The starting design was a 63-residue, three-helix minibinder that laid its second helix across a beta sheet of the target, a DUF3558 domain-containing protein from Rhodococcus triatomae. All structures and effects described here came from computational prediction rather than measurement.

Target: MRAWGIVASTCAAVLVSGCSAGGQEGNSPFASPSSTSEIRKPRLTDLSARPDVIFDPCMDIPDDALRAAGLEPSTRSFEDVSSSDRTFLICAYRPGPRGMYVNIGSSNSTYDEYVAKESESELHEYDIDGRRAVTKHVGSRGGNCILTVETSYGTLGVTRDLFDSELPREQSCDGIDDMARIFLSHLPEGA

Starting design: MSLLELFIRFFRFKISKAGKFKKNSPEFRQKFVMAISIFQFFFPFSEKDRDEFYEFYDELVKQ

Along helix 2, the binder's Q30, V33, M34, I38 and F41 covered a strip running from the target's R94 and Y101 to V81 and F88. The following loop made backbone hydrogen bonds to target K117 and K136, and helix 3 lay against target V138, D161 and F163.

## Design 1: E47L

Binder E47, on helix 3, touched target G139 and formed a salt bridge with R169. Leucine was predicted to be tolerated, with no gain, and was not kept. It rested on target V138, G139 and S140, perhaps offsetting the lost charge pair.

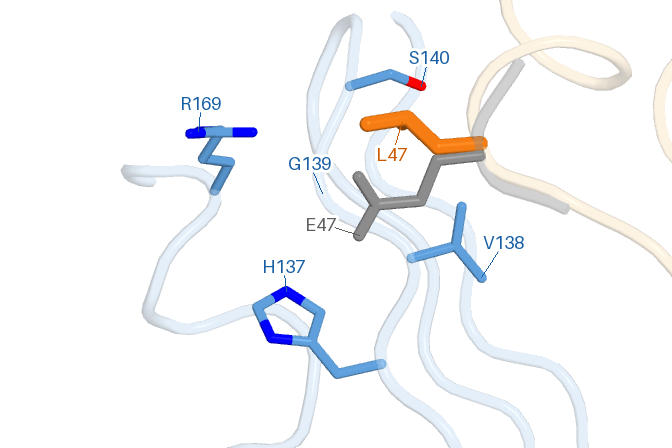
E47L near target V138, G139 and R169, with the old side chain gray, the new one orange and target residues blue. These views use one predicted model apiece and draw its polar contacts as dashes; a bond that most other predictions lack is treated as absent in the text.

## Design 2: S37E

Midway along helix 2, binder S37 hydrogen-bonded to target N103. The glutamate version was predicted to bind worse. It reached target N144 but sat close to D161, so repulsion between the acids probably outweighed the new hydrogen bond.

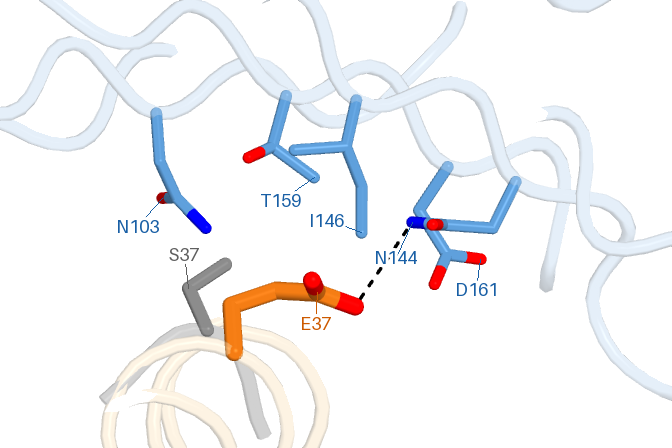
S37E among target N103, N144 and D161.

## Design 3: Q30L, Q40H, F43R

Binder Q30 hydrogen-bonded to target R94 and the backbone of T75 and A92, while Q40 and F43 held target K117 through their backbones. Together the changes were predicted to impair binding severely. The pose shifted, with L30 touching only target Y101, H40 meeting Y114 and I146, and R43 grazing K117. Losing Q30's bonds was a plausible cause, though not isolated.

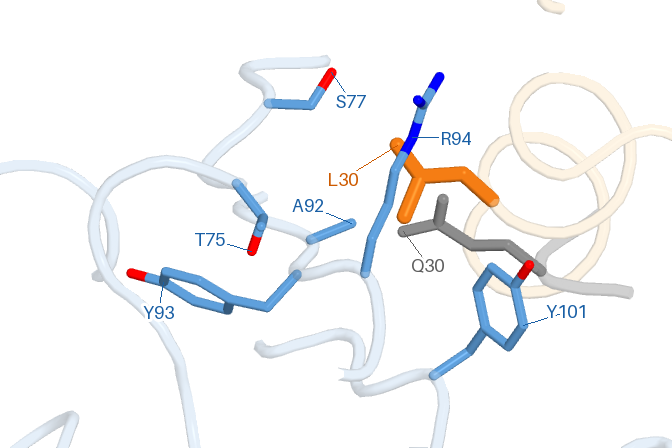
Q30L with target T75, A92, R94 and Y101.

## Design 4: V33W

Binder V33 nestled against target Y101, D161 and F163. Tryptophan was predicted to diminish binding. It touched more residues and hydrogen-bonded to D161, but binder Q30 lost its grip on the target backbone, suggesting that the bulky ring disturbed the helix's seating.

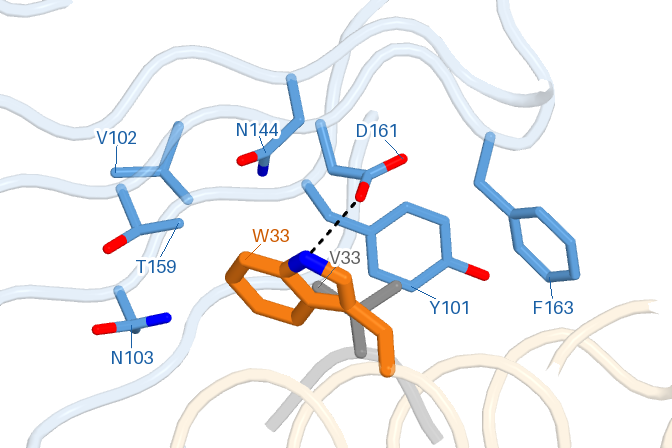
V33W beside target Y101, D161 and F163.

## Design 5: K14R, M34F, F41M

On helix 1, binder K14 paired with target E79; on helix 2, M34 lay over target S77, E79 and A92, and F41 against F88. This design was predicted to bind worse. R14 kept the salt bridge, F34 moved toward target Y101 and N103, and M41 touched F88 and I90. Binder Q30 again lost its backbone partners, but no single change could be blamed.

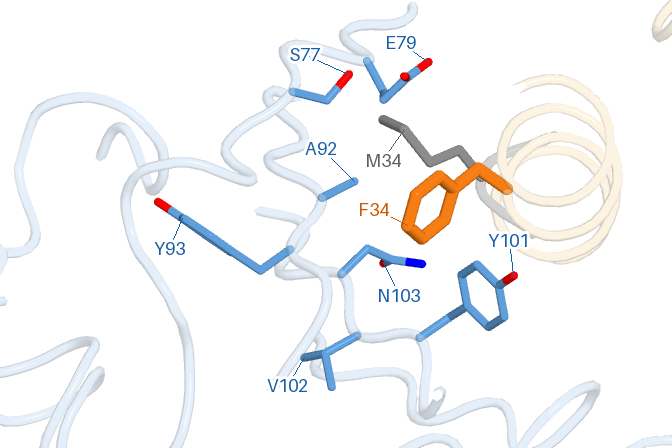
M34F over target E79, A92, Y101 and N103.

## Design 6: P26I

Binder P26, at the start of helix 2, only brushed target R94 and Y101. The change was predicted to be damaging. Isoleucine pressed on both, but binder E27 lost its salt bridge to R94 and Q30 its bond to target T75. The added bulk may have displaced these polar contacts.

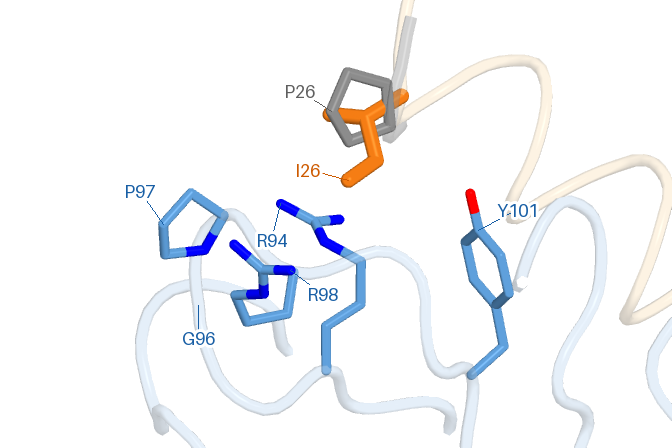
P26I next to target R94 and Y101.

## Design 7: L60F

Binder L60, late in helix 3, had no lasting contact with the target. Phenylalanine was predicted to leave binding essentially unchanged and was not adopted. It also stayed clear of the target, which probably explained the indifference.

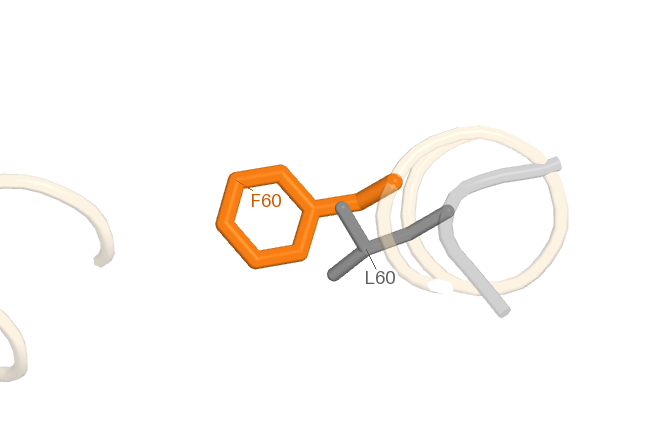
L60F, with no target residue near enough to draw.

## Design 8: R29Q

Binder R29, on helix 2, leaned on target Y101 and F163. Glutamine was predicted to improve binding, and this design became the current lead. Q29 kept that packing and added hydrogen bonds to target R98, Y101 and D164. A shorter, neutral amide, able both to donate and accept, apparently suited this mixed-charge patch.

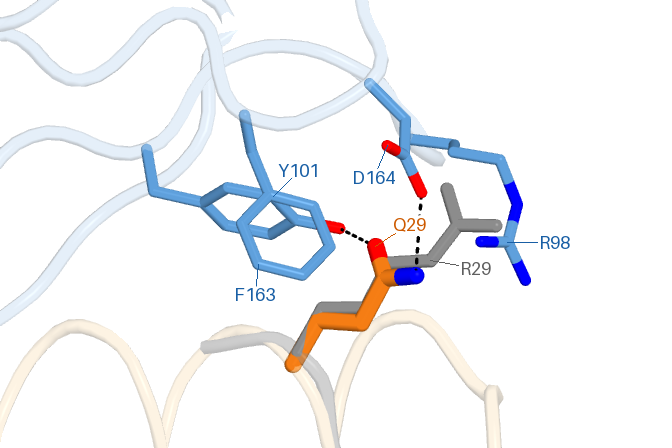
R29Q amid target R98, Y101, F163 and D164.

## Design 9: S25V, Q40Y, R50Q

In the current lead, loop residue S25 skimmed target R98, Q40 contacted K117 and I146, and R50 on helix 3 formed a salt bridge with D161. The combination was predicted to bind far worse. V25 remained peripheral, Y40 and Q50 both hydrogen-bonded to target N144, and Q50 also bonded to the backbone of V138 and G142. Abandoning D161 may have contributed, though the changes were not separated.

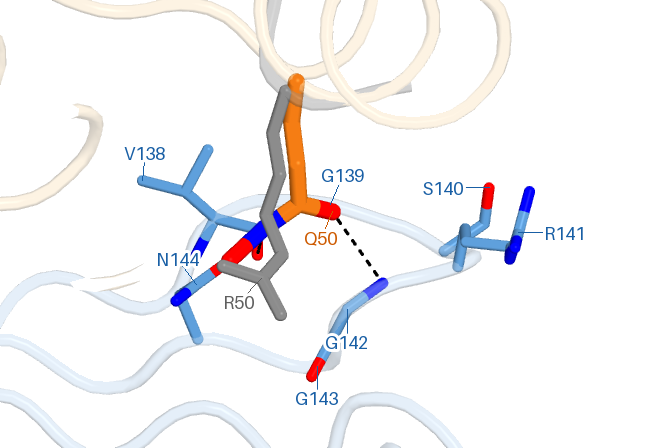
R50Q near target V138, G142 and N144, with the old binder laid onto the new pose.

## Design 10: Y54L

Binder Y54, on helix 3, rested on target R141 and F163 and hydrogen-bonded to D161. Leucine was predicted to be advantageous and was carried forward. It preserved the packing without the D161 bond, while binder Q40 gained a bond to target N144. The contacts did not clearly explain the benefit.

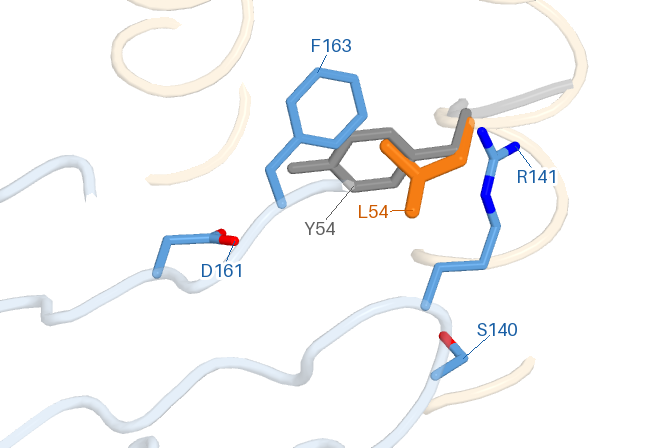
Y54L against target R141, D161 and F163.

## Design 11: F45L

Binder F45, in the loop before helix 3, bonded through its backbone to target K136. The swap was predicted to be tolerated, and the current lead stood. Leucine made the same bond, so the side chain seemed to matter little.

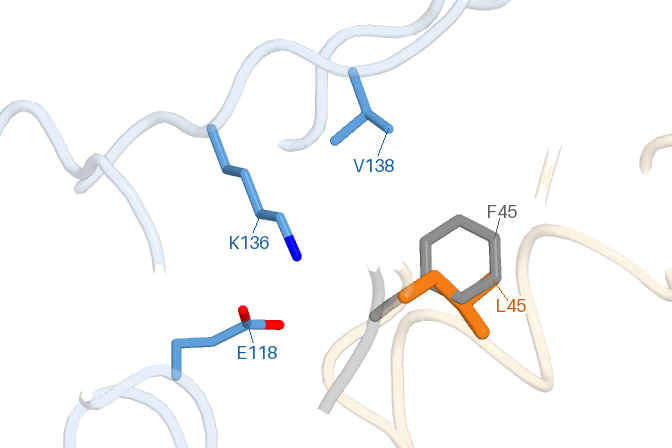
F45L near target E118 and K136.

## Design 12: P26Y, F45L, E47F

Binder P26 now sat on target P97 and R98, F45 held K136, and E47 touched V138 and S140 while pairing with R169. These changes were predicted to be highly damaging. In a shifted pose, Y26 bonded to the R98 backbone, L45 hardly reached K136, and F47 lost regular contact. Since F45L alone was neutral, suspicion fell on the aromatics or the combination.

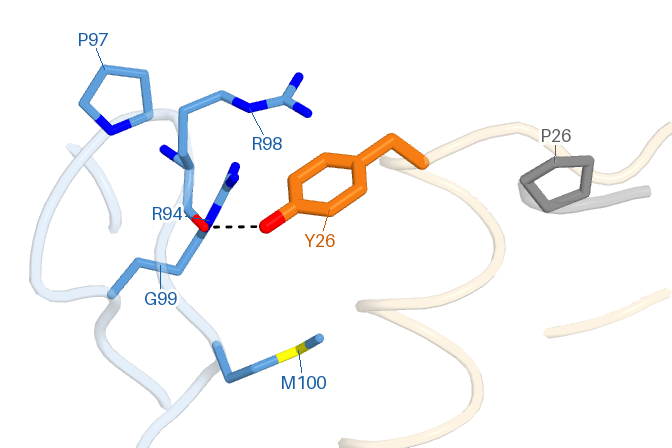
P26Y by target P97 and R98, with the old binder laid onto the new pose.

## Design 13: F42I, F43Y, R50Y

Binder F42 covered target V81, R86 and F88, F43's backbone held K117, and R50 paired with D161 and bonded to the S140 and R141 backbone. The trio was predicted to boost binding and entered the current lead. I42 touched only F88, and Y43 kept the backbone bond. Y50 hydrogen-bonded to D161 while lying against target V138, G142 and N144, an attractive explanation, although its share was not isolated.

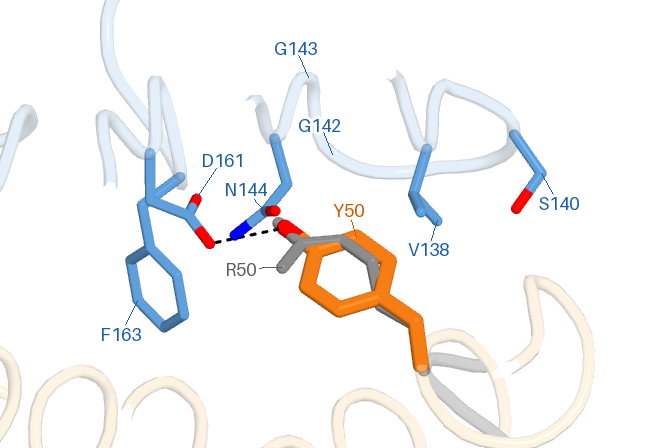
R50Y with target V138, G142, N144 and D161.

## Design 14: P44R, Y50E, L54D

Binder P44 touched target K117, Y50 engaged D161, and L54 lay on R141 and F163. The charged replacements were predicted to diminish binding sharply. The binder adopted a different pose, with R44 on target Y114 but near K136, E50 near target E120, and D54 disengaged. Like-charge repulsion and lost packing probably both contributed.

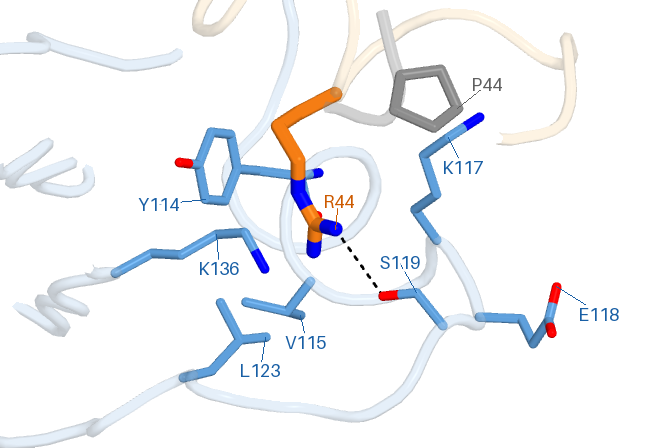
P44R beside target Y114, K117 and K136.

## Design 15: I42V

Binder I42, ending helix 2, contacted target F88. Valine was predicted to bind about as well, and isoleucine stayed. The smaller side chain still reached F88, which apparently sufficed.

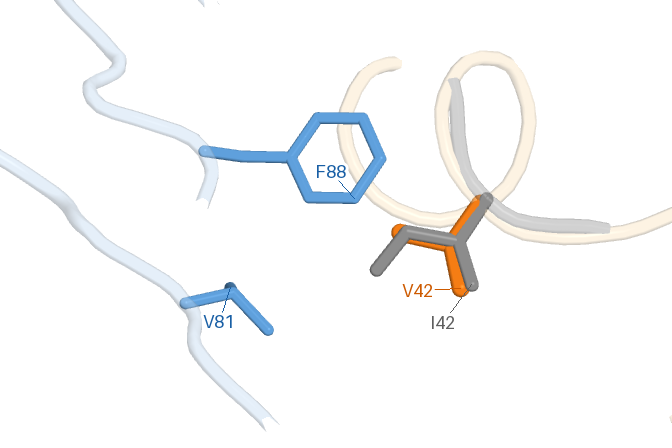
I42V facing target V81 and F88.

## Design 16: K31Y

Binder K31, on helix 2, formed a salt bridge with target E79. Tyrosine was predicted to impair binding. It found no stable partner, and binder K14 also stopped packing against E79, suggesting that this acid was better served by a positive neighbour.

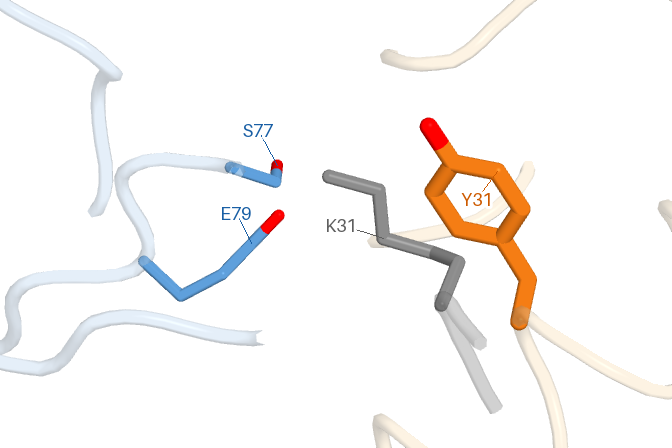
K31Y near target S77 and E79.

## Design 17: E47F

By now binder E47 touched target V138 and hydrogen-bonded to both the side chain and backbone of S140. With phenylalanine, the design was predicted to bind much worse. The ring settled on target V138 and G139, and the pose shifted. Leucine had been tolerated in the starting design, so either the ring was too bulky or the S140 bonds had become important.

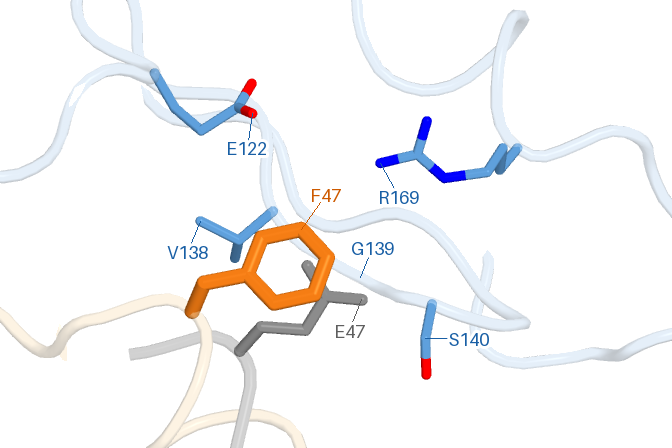
E47F alongside target V138, G139 and S140.

## Design 18: M34I, Y43E, L54F

Binder M34 lay on target E79, A92 and N103, Y43's backbone held K117, and L54 touched R141 and F163. The set was predicted to be damaging. I34 traded N103 for target Y101, E43 formed a salt bridge with K117, and F54 kept the same partners. Binder N24 and P26 lost hold of target R98, but the responsible change remained unclear.

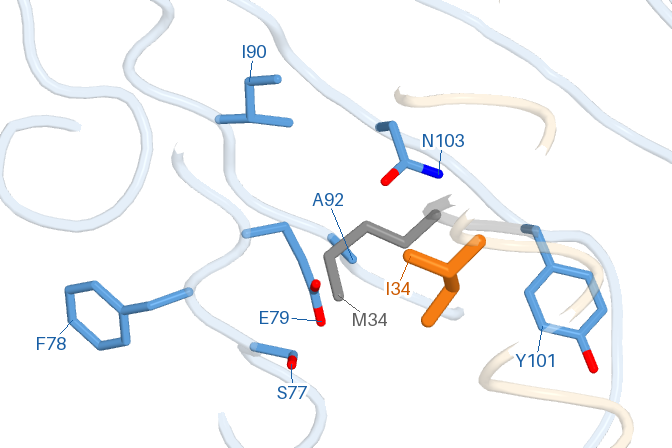
M34I over target E79, A92, Y101 and N103.

## What the target wants

The best design was design 13, carrying R29Q, F42I, F43Y, R50Y and Y54L. It was predicted to bind far better than the start, with a confidently modelled interface.

Final design: MSLLELFIRFFRFKISKAGKFKKNSPEFQQKFVMAISIFQFIYPFSEKDYDEFLEFYDELVKQ

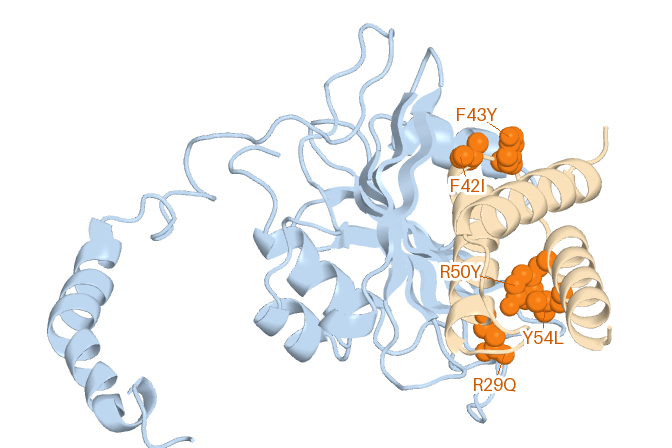
The final complex, with the target pale blue, the binder pale orange and side chains that differ from the start as orange spheres.

The predictions favored a helix 2 seated closely on the sheet, with glutamines at binder positions 29 and 30 supplying hydrogen bonds, a compact V33, a small polar S37, and lysine at 31 joining K14 opposite target E79. Binder M34, I38 and F41 provided hydrophobic cover, while isoleucine or valine served at 42. The following loop held target K117 and K136 mostly through its backbone.

On helix 3, they favored leucine over tyrosine at 54 and, as part of a group of changes, tyrosine at 50 bonding to target D161, with glutamate retained at 47 beside target S140. They disfavored extra bulk at 26 and 33, an aromatic ring at 31 or 47, and an acid at 37 near target D161. Combinations that removed Q30's amide or put acids at 50 and 54 were also predicted to bind much worse. New local contacts were seldom favored when existing hydrogen bonds elsewhere gave way.